Antibody mutations at the surface of a LysM protein

The target is a LysM peptidoglycan-binding domain-containing protein from Chloroflexota.

Target sequence: MSKEAFDRQDHKTSKPKAGATVFKGSHTVKTGETLSQIAQEHYGSPDREKWMAIFEANKEVIGDNPSALKVGQVIRIPKL

Starting antibody Fv, with heavy (HC) and light (LC) chains each numbered sequentially: VH: EVQLVESGGGLVKPGGSLRLSCAASGFTFSKYGMSWVRQTPEKRLEWVATISSSGSNTYFPDSVQGRFTISRDNAKNSLYLQMNSLRAEDTAVYYCARDINSSGRGGDGSWGQGTTVTVSS VL: DIVMTQTPLSLSVTPGQPASISCKSSQSLLFDGEDNYLNWYLQKPGQSPQLLIYLASKRASGVPDRFSGSGSGTDFTLKISRVEAEDVGVYYCLQDFVYPQTFGGGTKVEIK

Computed backbone of the complex, before any changes:
């Protein structure tokens, strides 16, 4: 129950955000994997809404291109 | 069959607020992500907000982030846009749109007829 | 942000003749080597925009087969094989690959 919230390197802007993202697990990117395959594994669906949720929750790790995953990246899987 | 009907537009002074509604019918609303898109007087189209099918994820451009809130009521087949701190540049026709690819069934990207928001002194 | 550039700004077409509209994106819209997240819309006079093409090349429900989309990556084309009077209006491309979603500036198609 107690979180590591204070230990995070979180330089949030002053803008409030609705609700905190809830995560159900993590995934280390394997050779040749795409966000749609990761979405299929964790949600049972490769649809854009599913892989976009992963992408937006992990932009700090992935960067700006949903097609540019790198082997070894650790992706947190949001609860939908 | 798919119908989207926007309402709640009007004339408002800068700094004011408006709440737009979109009533959906002819499809299973809870299976689709929904968006608001606006058309400026110059006829440019600008994306305003998206909400996921369950309502758990919302997305905004920087131009409205912190001022606008998107929500949905899947039991009432309704989509909402709360617009606060309105500016002259928010003047536009606001459209409700069903996301094309959220359910894996593309091909019907219905938009409503729009509701006009005018922000003027 | 992905900048979408449409050309031409306007077209004046003799009825029954073909028309072609270009849309170029500042970044690739190709996802997973398979899908290009590029849509085309037509806004007829006095109406809301209506979807013509999604995923670069797939026709939306009810759209006549004289409309076709092609292209991949950053370069996309909408073609109308034979323009009819009902095809007049402003055509827009949209990328819905990444947020913010962004539209092209529009191409006005008229009959001469």
């Amino acid at each position: 129950m107690s979180k590591e919230a204070f230990d995070r390197q979180d330089h949030k802007t002053s803008k409030p955000k609705a609700g905190a993202t809830v995560f159900k697990g993590s995934h280390t990117v394997k050779t040749g994997e795409t966000l749609s395959q990761i979405a299929q594994e964790h949600y049972g669906s490769p649809d854009r809404e599913k892989w976009m949720a992963i992408f937006e929750a992990n932009k700090e790790v992935i960067g700006d291109n949903p097609s540019a995953l790198k082997v070894g990246q650790v992706i947190r899987i949001p609860k939908l | 069959e798919v119908q989207l009907v926007e309402s709640g537009g009007g004339l408002v002074k800068p700094g004011g607020s408006l709440r737009l509604s979109c009533a959906a019918s002819g499809f299973t609303f809870s299976k689709y992500g929904m968006s608001w898109v606006r058309q400026t007087p110059e006829k440019r189209l600008e994306w305003v907000a998206t909400i996921s099918s369950s309502g758990s994820n919302t997305y905004f451009p920087d131009s409205v982030q912190g001022r606008f809130t998107i929500s949905r009521d899947n039991a009432k087949n309704s989509l909402y846009l709360q617009m606060n701190s309105l500016r002259a540049e928010d003047t536009a026709v606001y459209y409700c749109a069903r996301d094309i690819n959220s359910s894996g069934r593309g091909g019907d990207g219905s938009w409503g007829q729009g509701t006009t928001v005018t922000v003027s002194s | 942000d992905i900048v979408m550039t449409q050309t031409p700004l306007s077209l004046s077409v003799t009825p029954g003749q073909p028309a072609s509209i270009s849309c170029k994106s500042s970044q690739s819209l190709l996802f997973d080597g398979e899908d290009n997240y590029l849509n085309w819309y037509l806004q007829k006079p006095g109406q809301s925009p209506q979807l013509l093409i999604y995923l670069a090349s797939k026709r939306a429900s009810g759209v006549p087969d004289r409309f076709s989309g092609s292209g991949s990556g950053t370069d996309f084309t909408l073609k109308i094989s034979r323009v009819e009077a009902e095809d007049v209006g402003v055509y827009y491309c949209l990328q819905d690959f990444v947020y913010p979603q962004t539209f092209g500036g529009g191409t006005k198609v008229e009959i001469k």

All structures here are models, and every effect on binding is computed from them, not measured.

1. Q: In which direction does LC V98Y, in CDR-L3, move predicted binding? A: Sharply downward. LC Val98 rests on target Pro66, whereas tyrosine lies against target Phe55. HC Ser56 gains contact with target Leu80, but LC Phe31 and LC Phe97 lose target Leu35 and Trp51, respectively. The large ring probably disrupts a hydrophobic cluster that accommodates valine. The starting design stays.

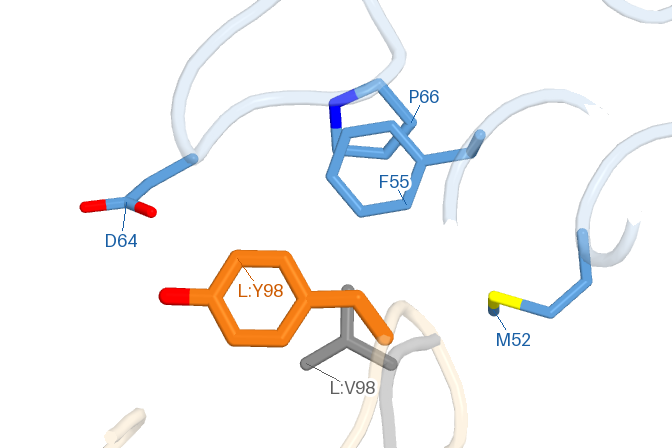
LC V98Y near target Phe55 and Pro66, with the old side chain gray, the new one orange and target residues blue. Each close-up shows one of several predicted models, with close polar atoms joined by dashes; the text counts only contacts that most of the models share.

2. Q: Is LC D32H, in CDR-L1, worth pursuing? A: Yes, it is predicted to bind better. Aspartate hydrogen-bonds to target Thr34 and Ser36. Histidine gives up those bonds but packs against target Thr34, Ser67 and Leu69, hydrogen-bonds to the backbone of Leu35 and Pro66, and bonds to Ser67 through its own backbone. A ring that both packs and hydrogen-bonds seems well suited to bridging these two target segments. This becomes the best design so far.

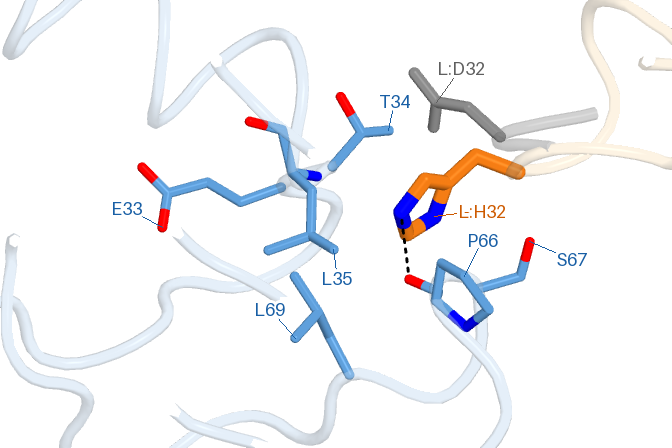
LC D32H near target Thr34, Leu35, Pro66, Ser67 and Leu69, with the old binder overlaid on the new pose.

3. Q: Following LC D96Q, in CDR-L3, how does the binder compare with the best design so far? A: It is predicted to bind far worse. LC Asp96 packs against target Arg48 and hydrogen-bonds to it through its backbone. The variant cannot be placed reliably, so its contacts are unknown. Removing a negative charge beside the arginine may be the cost. The mutation is dropped.

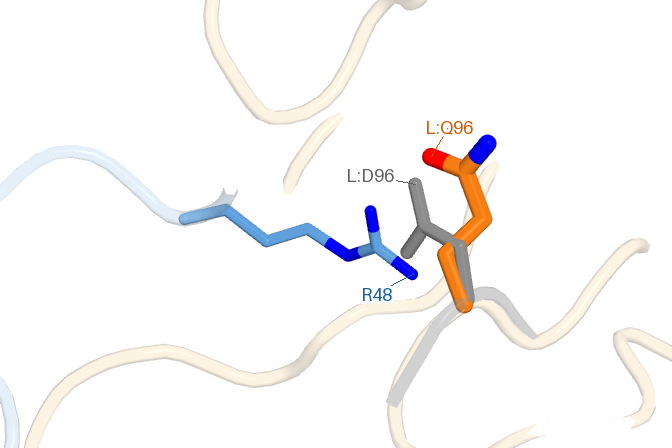
LC D96Q beside target Arg48, with the variant overlaid on the earlier pose.

4. Q: Does HC S103D, in CDR-H3, compromise recognition of the target? A: Yes, modelled recognition suffers. The serine's backbone hydrogen bond to target Asp47 disappears, and the new carboxylate sits near that acidic residue. Repulsion is the likely cause, and serine stays.

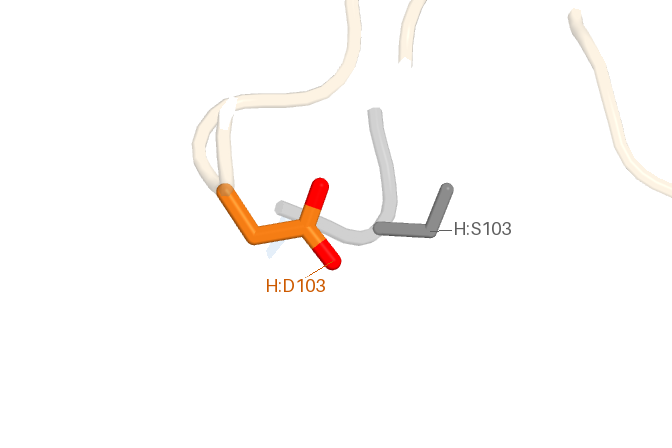
HC S103D, with the old binder overlaid on the new pose and no target residue near enough to draw.

5. Q: Does HC T58S, in CDR-H2, leave binding intact? A: Yes, predicted binding is essentially untouched. Threonine hydrogen-bonds to the backbone of target Lys17, while serine makes no lasting contact. That bond apparently contributes little. With nothing gained, threonine stays.

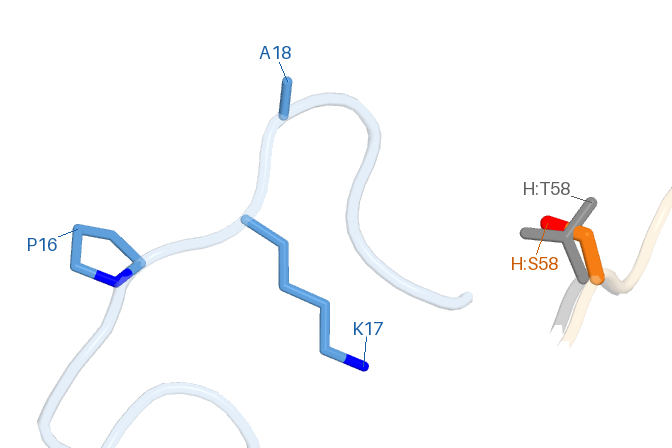
HC T58S near target Pro16, Lys17 and Ala18.

6. Q: How would you describe the impact of HC T58I/LC H32D on binding? A: Negative, the models suggest. Isoleucine loses the bond to target Lys17, and the binder shifts. The restored aspartate still engages target Thr34 and Ser67 but lacks histidine's contacts with Leu35, Pro66 and Leu69. Candidates 2 and 5 point to the reversion as the likelier cause, although isoleucine is not tested alone. Neither mutation is kept.

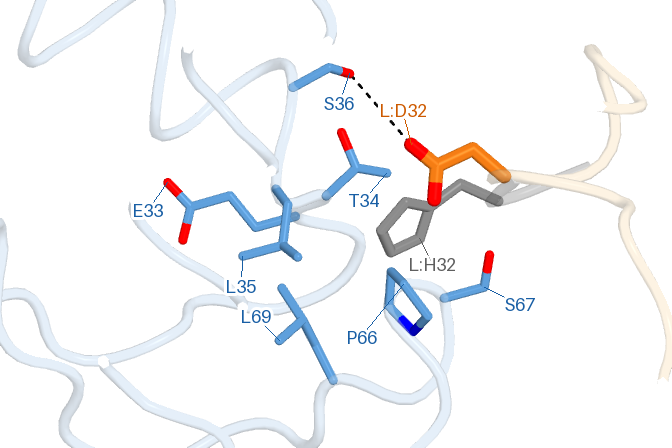
LC H32D near target Thr34, Leu35, Pro66, Ser67 and Leu69.

7. Q: Which way does predicted binding move with HC N101D/LC H32D? A: Downward. HC Asn101, in CDR-H3, only grazes target Asp47, and aspartate there brings like charges together. LC Asp32 again lacks histidine's contacts with target Leu35, Pro66 and Leu69. Both changes could hurt, and their shares cannot be separated. The pair is dropped.

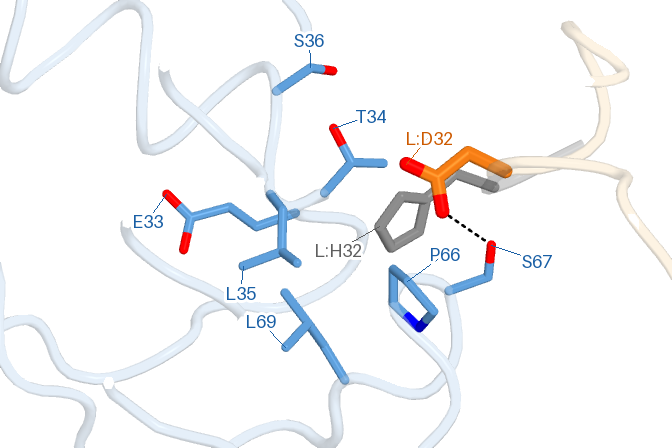
LC H32D among target Thr34, Ser36, Pro66 and Ser67.

8. Q: Is LC D96Q/Q101E, in CDR-L3, worth pursuing? A: Yes, it is expected to bind better. LC Gln96 keeps the backbone hydrogen bond and packing with target Arg48. At LC 101, a glutamine that hardly reaches Arg48 becomes a glutamate that forms a salt bridge with it. The binder shifts, adding a hydrogen bond from HC Ser102 to target Asp47 and packing between LC Phe97 and target Asn65.

Compared with candidate 3, Q101E rescues D96Q, which suggests that Arg48 needs an acidic partner and that LC 101 is a good place for it. Q101E is not tested alone, so whether D96Q helps is unknown. Both mutations join LC D32H in the best design so far.

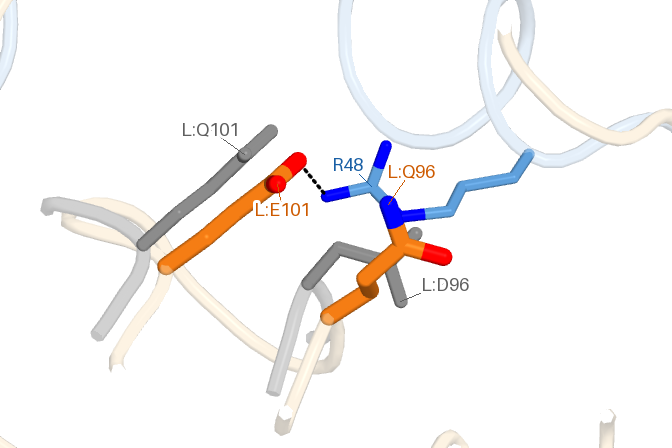
LC D96Q/Q101E around target Arg48.

9. Q: After LC F97L, in CDR-L3, how does the binder compare with the best design so far? A: Its predicted binding is comparable. Leucine keeps phenylalanine's contact with target Pro66 but loses Asn65. The binder shifts, and LC Gln96 stops packing on target Arg48. A nonpolar side chain against the proline seems sufficient, aromatic or not. Phenylalanine stays.

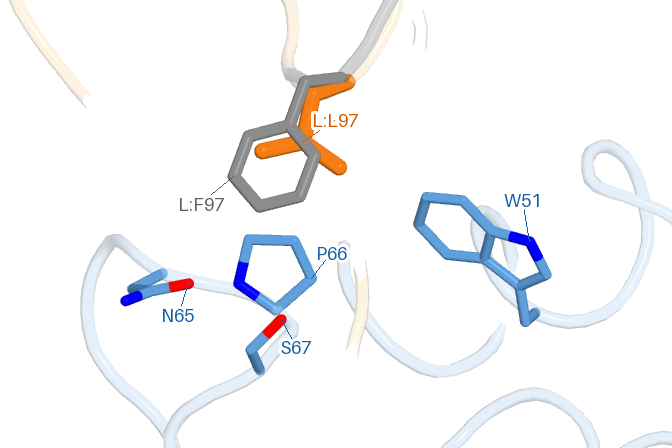
LC F97L near target Trp51, Asn65, Pro66 and Ser67.

10. Q: Does HC S53V, in CDR-H2, compromise recognition? A: Yes, in the models it does. Serine hydrogen-bonds to target Glu49 through both backbone and hydroxyl. Valine keeps the backbone bond but offers only packing in place of the other, probably a poor trade beside a carboxylate. As the binder shifts, HC Gly33, HC Ser102 and LC Phe97 also lose their links to target Glu49, Asp47 and Asn65, respectively. Serine stays.

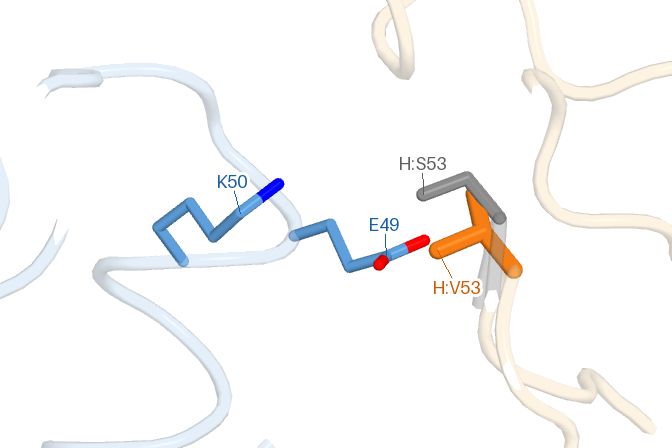
HC S53V beside target Glu49 and Lys50.

11. Q: Does LC P100D, in CDR-L3, leave binding intact? A: No, it severely impairs predicted binding. Neither residue touches the target consistently, so the contacts do not explain this. Proline may hold the loop in a shape that positions its neighbours, LC Tyr99 and LC Glu101. It is retained.

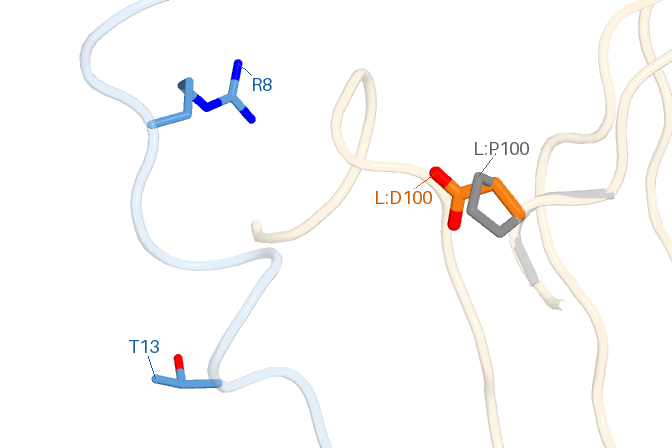
LC P100D with target Arg8 and Thr13.

12. Q: What is the likely impact of HC Y59F, in CDR-H2, on binding? A: Strongly negative, by prediction. Both rings pack against target Glu56, though the binder shifts and LC Phe97 loses target Asn65. These small contact changes hardly account for the drop. The hydroxyl may matter beside an acidic helix surface, but no specific bond establishes that. Tyrosine stays.

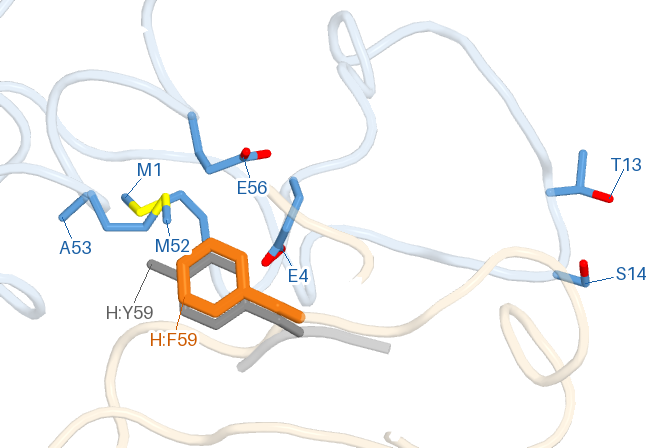
HC Y59F near target Met52, Ala53 and Glu56.

13. Q: For LC Y37H, in CDR-L1, what is the direction of any change in predicted binding? A: There is no clear change. Tyrosine packs against target Arg48 and Trp51 and hydrogen-bonds to Trp51. The smaller histidine keeps only the Trp51 packing, while LC Glu34 gains a hydrogen bond to target Ser36. That bond may offset the losses, or ring contact with the tryptophan may be enough. Tyrosine is retained.

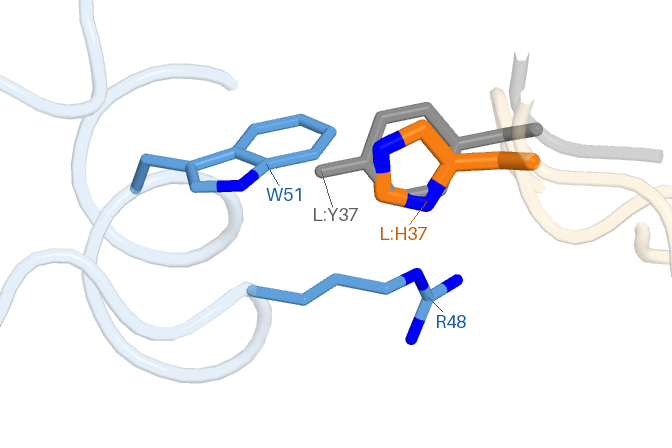
LC Y37H beside target Arg48 and Trp51.

14. Q: Is HC S52R/S102H, spanning CDR-H2 and CDR-H3, worth pursuing? A: No, it is predicted to bind far worse. HC Ser52 packs against target Glu49, and HC Ser102 hydrogen-bonds to target Asp47. The variant has no dependable modelled position. Arginine may be too large for this site despite its complementary charge, but neither mutation is tested alone. Both are dropped.

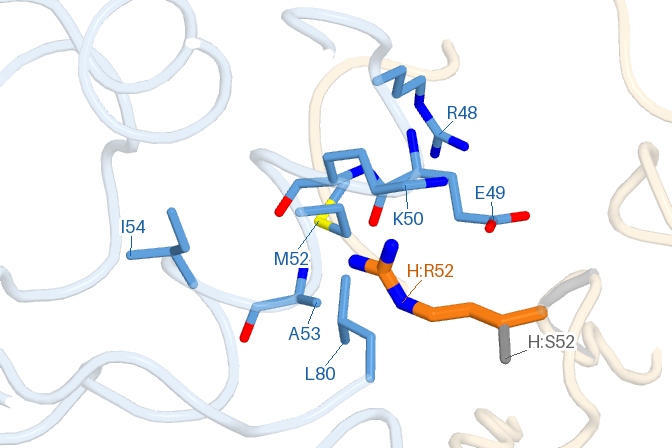
HC S52R near target Arg48, Glu49, Lys50 and Met52, with the variant overlaid on the earlier pose.

15. Q: With HC N101Q, in CDR-H3, how does the binder compare with the best design so far? A: It is expected to bind about as well. The longer amide turns a glancing contact with target Asp47 into packing, without adding a hydrogen bond. Either neutral amide seems acceptable here, and asparagine stays.

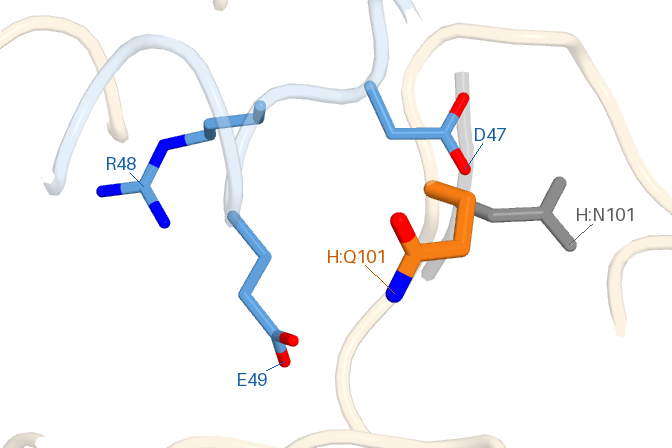
HC N101Q near target Asp47, Arg48 and Glu49.

16. Q: Does HC S53Y, in CDR-H2, compromise recognition? A: Yes, predicted recognition weakens. Tyrosine keeps the backbone bond to target Glu49 and packs against Glu49 and Lys50, but serine's side-chain bond is lost. HC Asp99 also comes near the like-charged Glu49. As with valine, extra packing apparently cannot replace a well-placed hydroxyl. Serine stays.

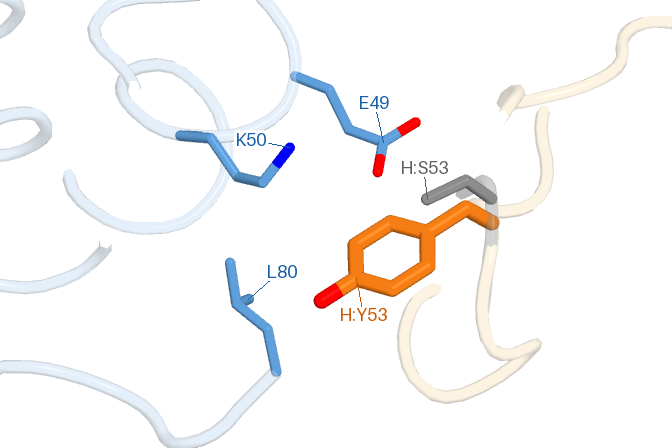
HC S53Y near target Glu49, Lys50 and Leu80.

17. Q: Does HC S102Y, in CDR-H3, leave binding intact? A: Yes, and it improves predicted binding. Serine's hydrogen bond to target Asp47 gives way to one from the tyrosine backbone, while the new residue packs against target Arg48. Neighbouring HC Ser103 gains packing on target Pro46 and Asp47. Aromatic rings pair well with arginine, and this added contact, with Asp47 still bonded, plausibly explains the gain. The mutation is kept.

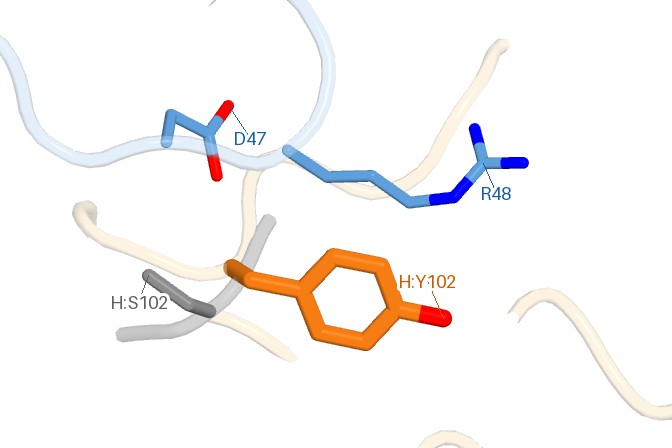
HC S102Y beside target Asp47 and Arg48.

The best design overall is candidate 17. It carries HC S102Y and LC D32H/D96Q/Q101E, has a confidently modelled interface, and is predicted to bind far better than the starting antibody.

Final sequence: VH: EVQLVESGGGLVKPGGSLRLSCAASGFTFSKYGMSWVRQTPEKRLEWVATISSSGSNTYFPDSVQGRFTISRDNAKNSLYLQMNSLRAEDTAVYYCARDINYSGRGGDGSWGQGTTVTVSS VL: DIVMTQTPLSLSVTPGQPASISCKSSQSLLFHGEDNYLNWYLQKPGQSPQLLIYLASKRASGVPDRFSGSGSGTDFTLKISRVEAEDVGVYYCLQQFVYPETFGGGTKVEIK

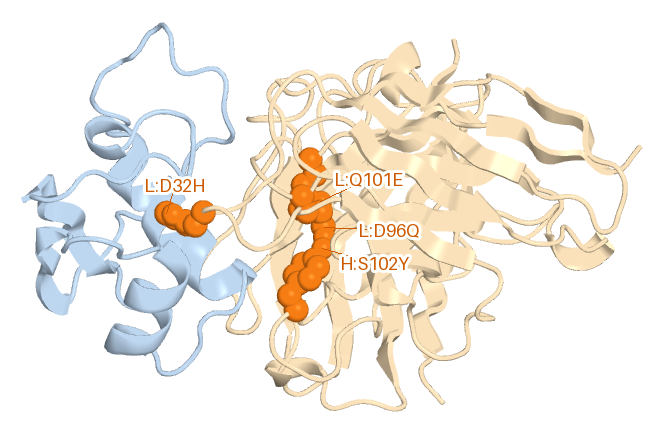
The final complex, with the target pale blue, the binder pale orange and side chains that differ from the start shown as orange spheres.

The predictions favor a binder that surrounds target Arg48, with an acid at LC 101 for a salt bridge, a backbone hydrogen bond from LC 96 and tyrosine packing from HC 102. They favor histidine at LC 32 to bridge the target's Thr34–Leu35 and Pro66–Leu69 segments. Target Trp51 and Pro66 anchor a hydrophobic patch, met by LC Phe31, a ring at LC 37, phenylalanine or leucine at LC 97 and a compact valine at LC 98.

The acidic parts of the target appear to suit neutral, polar partners: HC Ser53 for Glu49, backbone hydrogen bonds from HC 102 and 103 for Asp47, and HC Tyr59 for Glu56, against which LC Tyr99 also packs. The models argue against placing acids near target Asp47, leaving target Arg48 without an acidic partner, or putting bulkier residues at HC 53 or LC 98. They also favor keeping LC Pro100 and the hydroxyl of HC Tyr59, whose value is not evident from their contacts.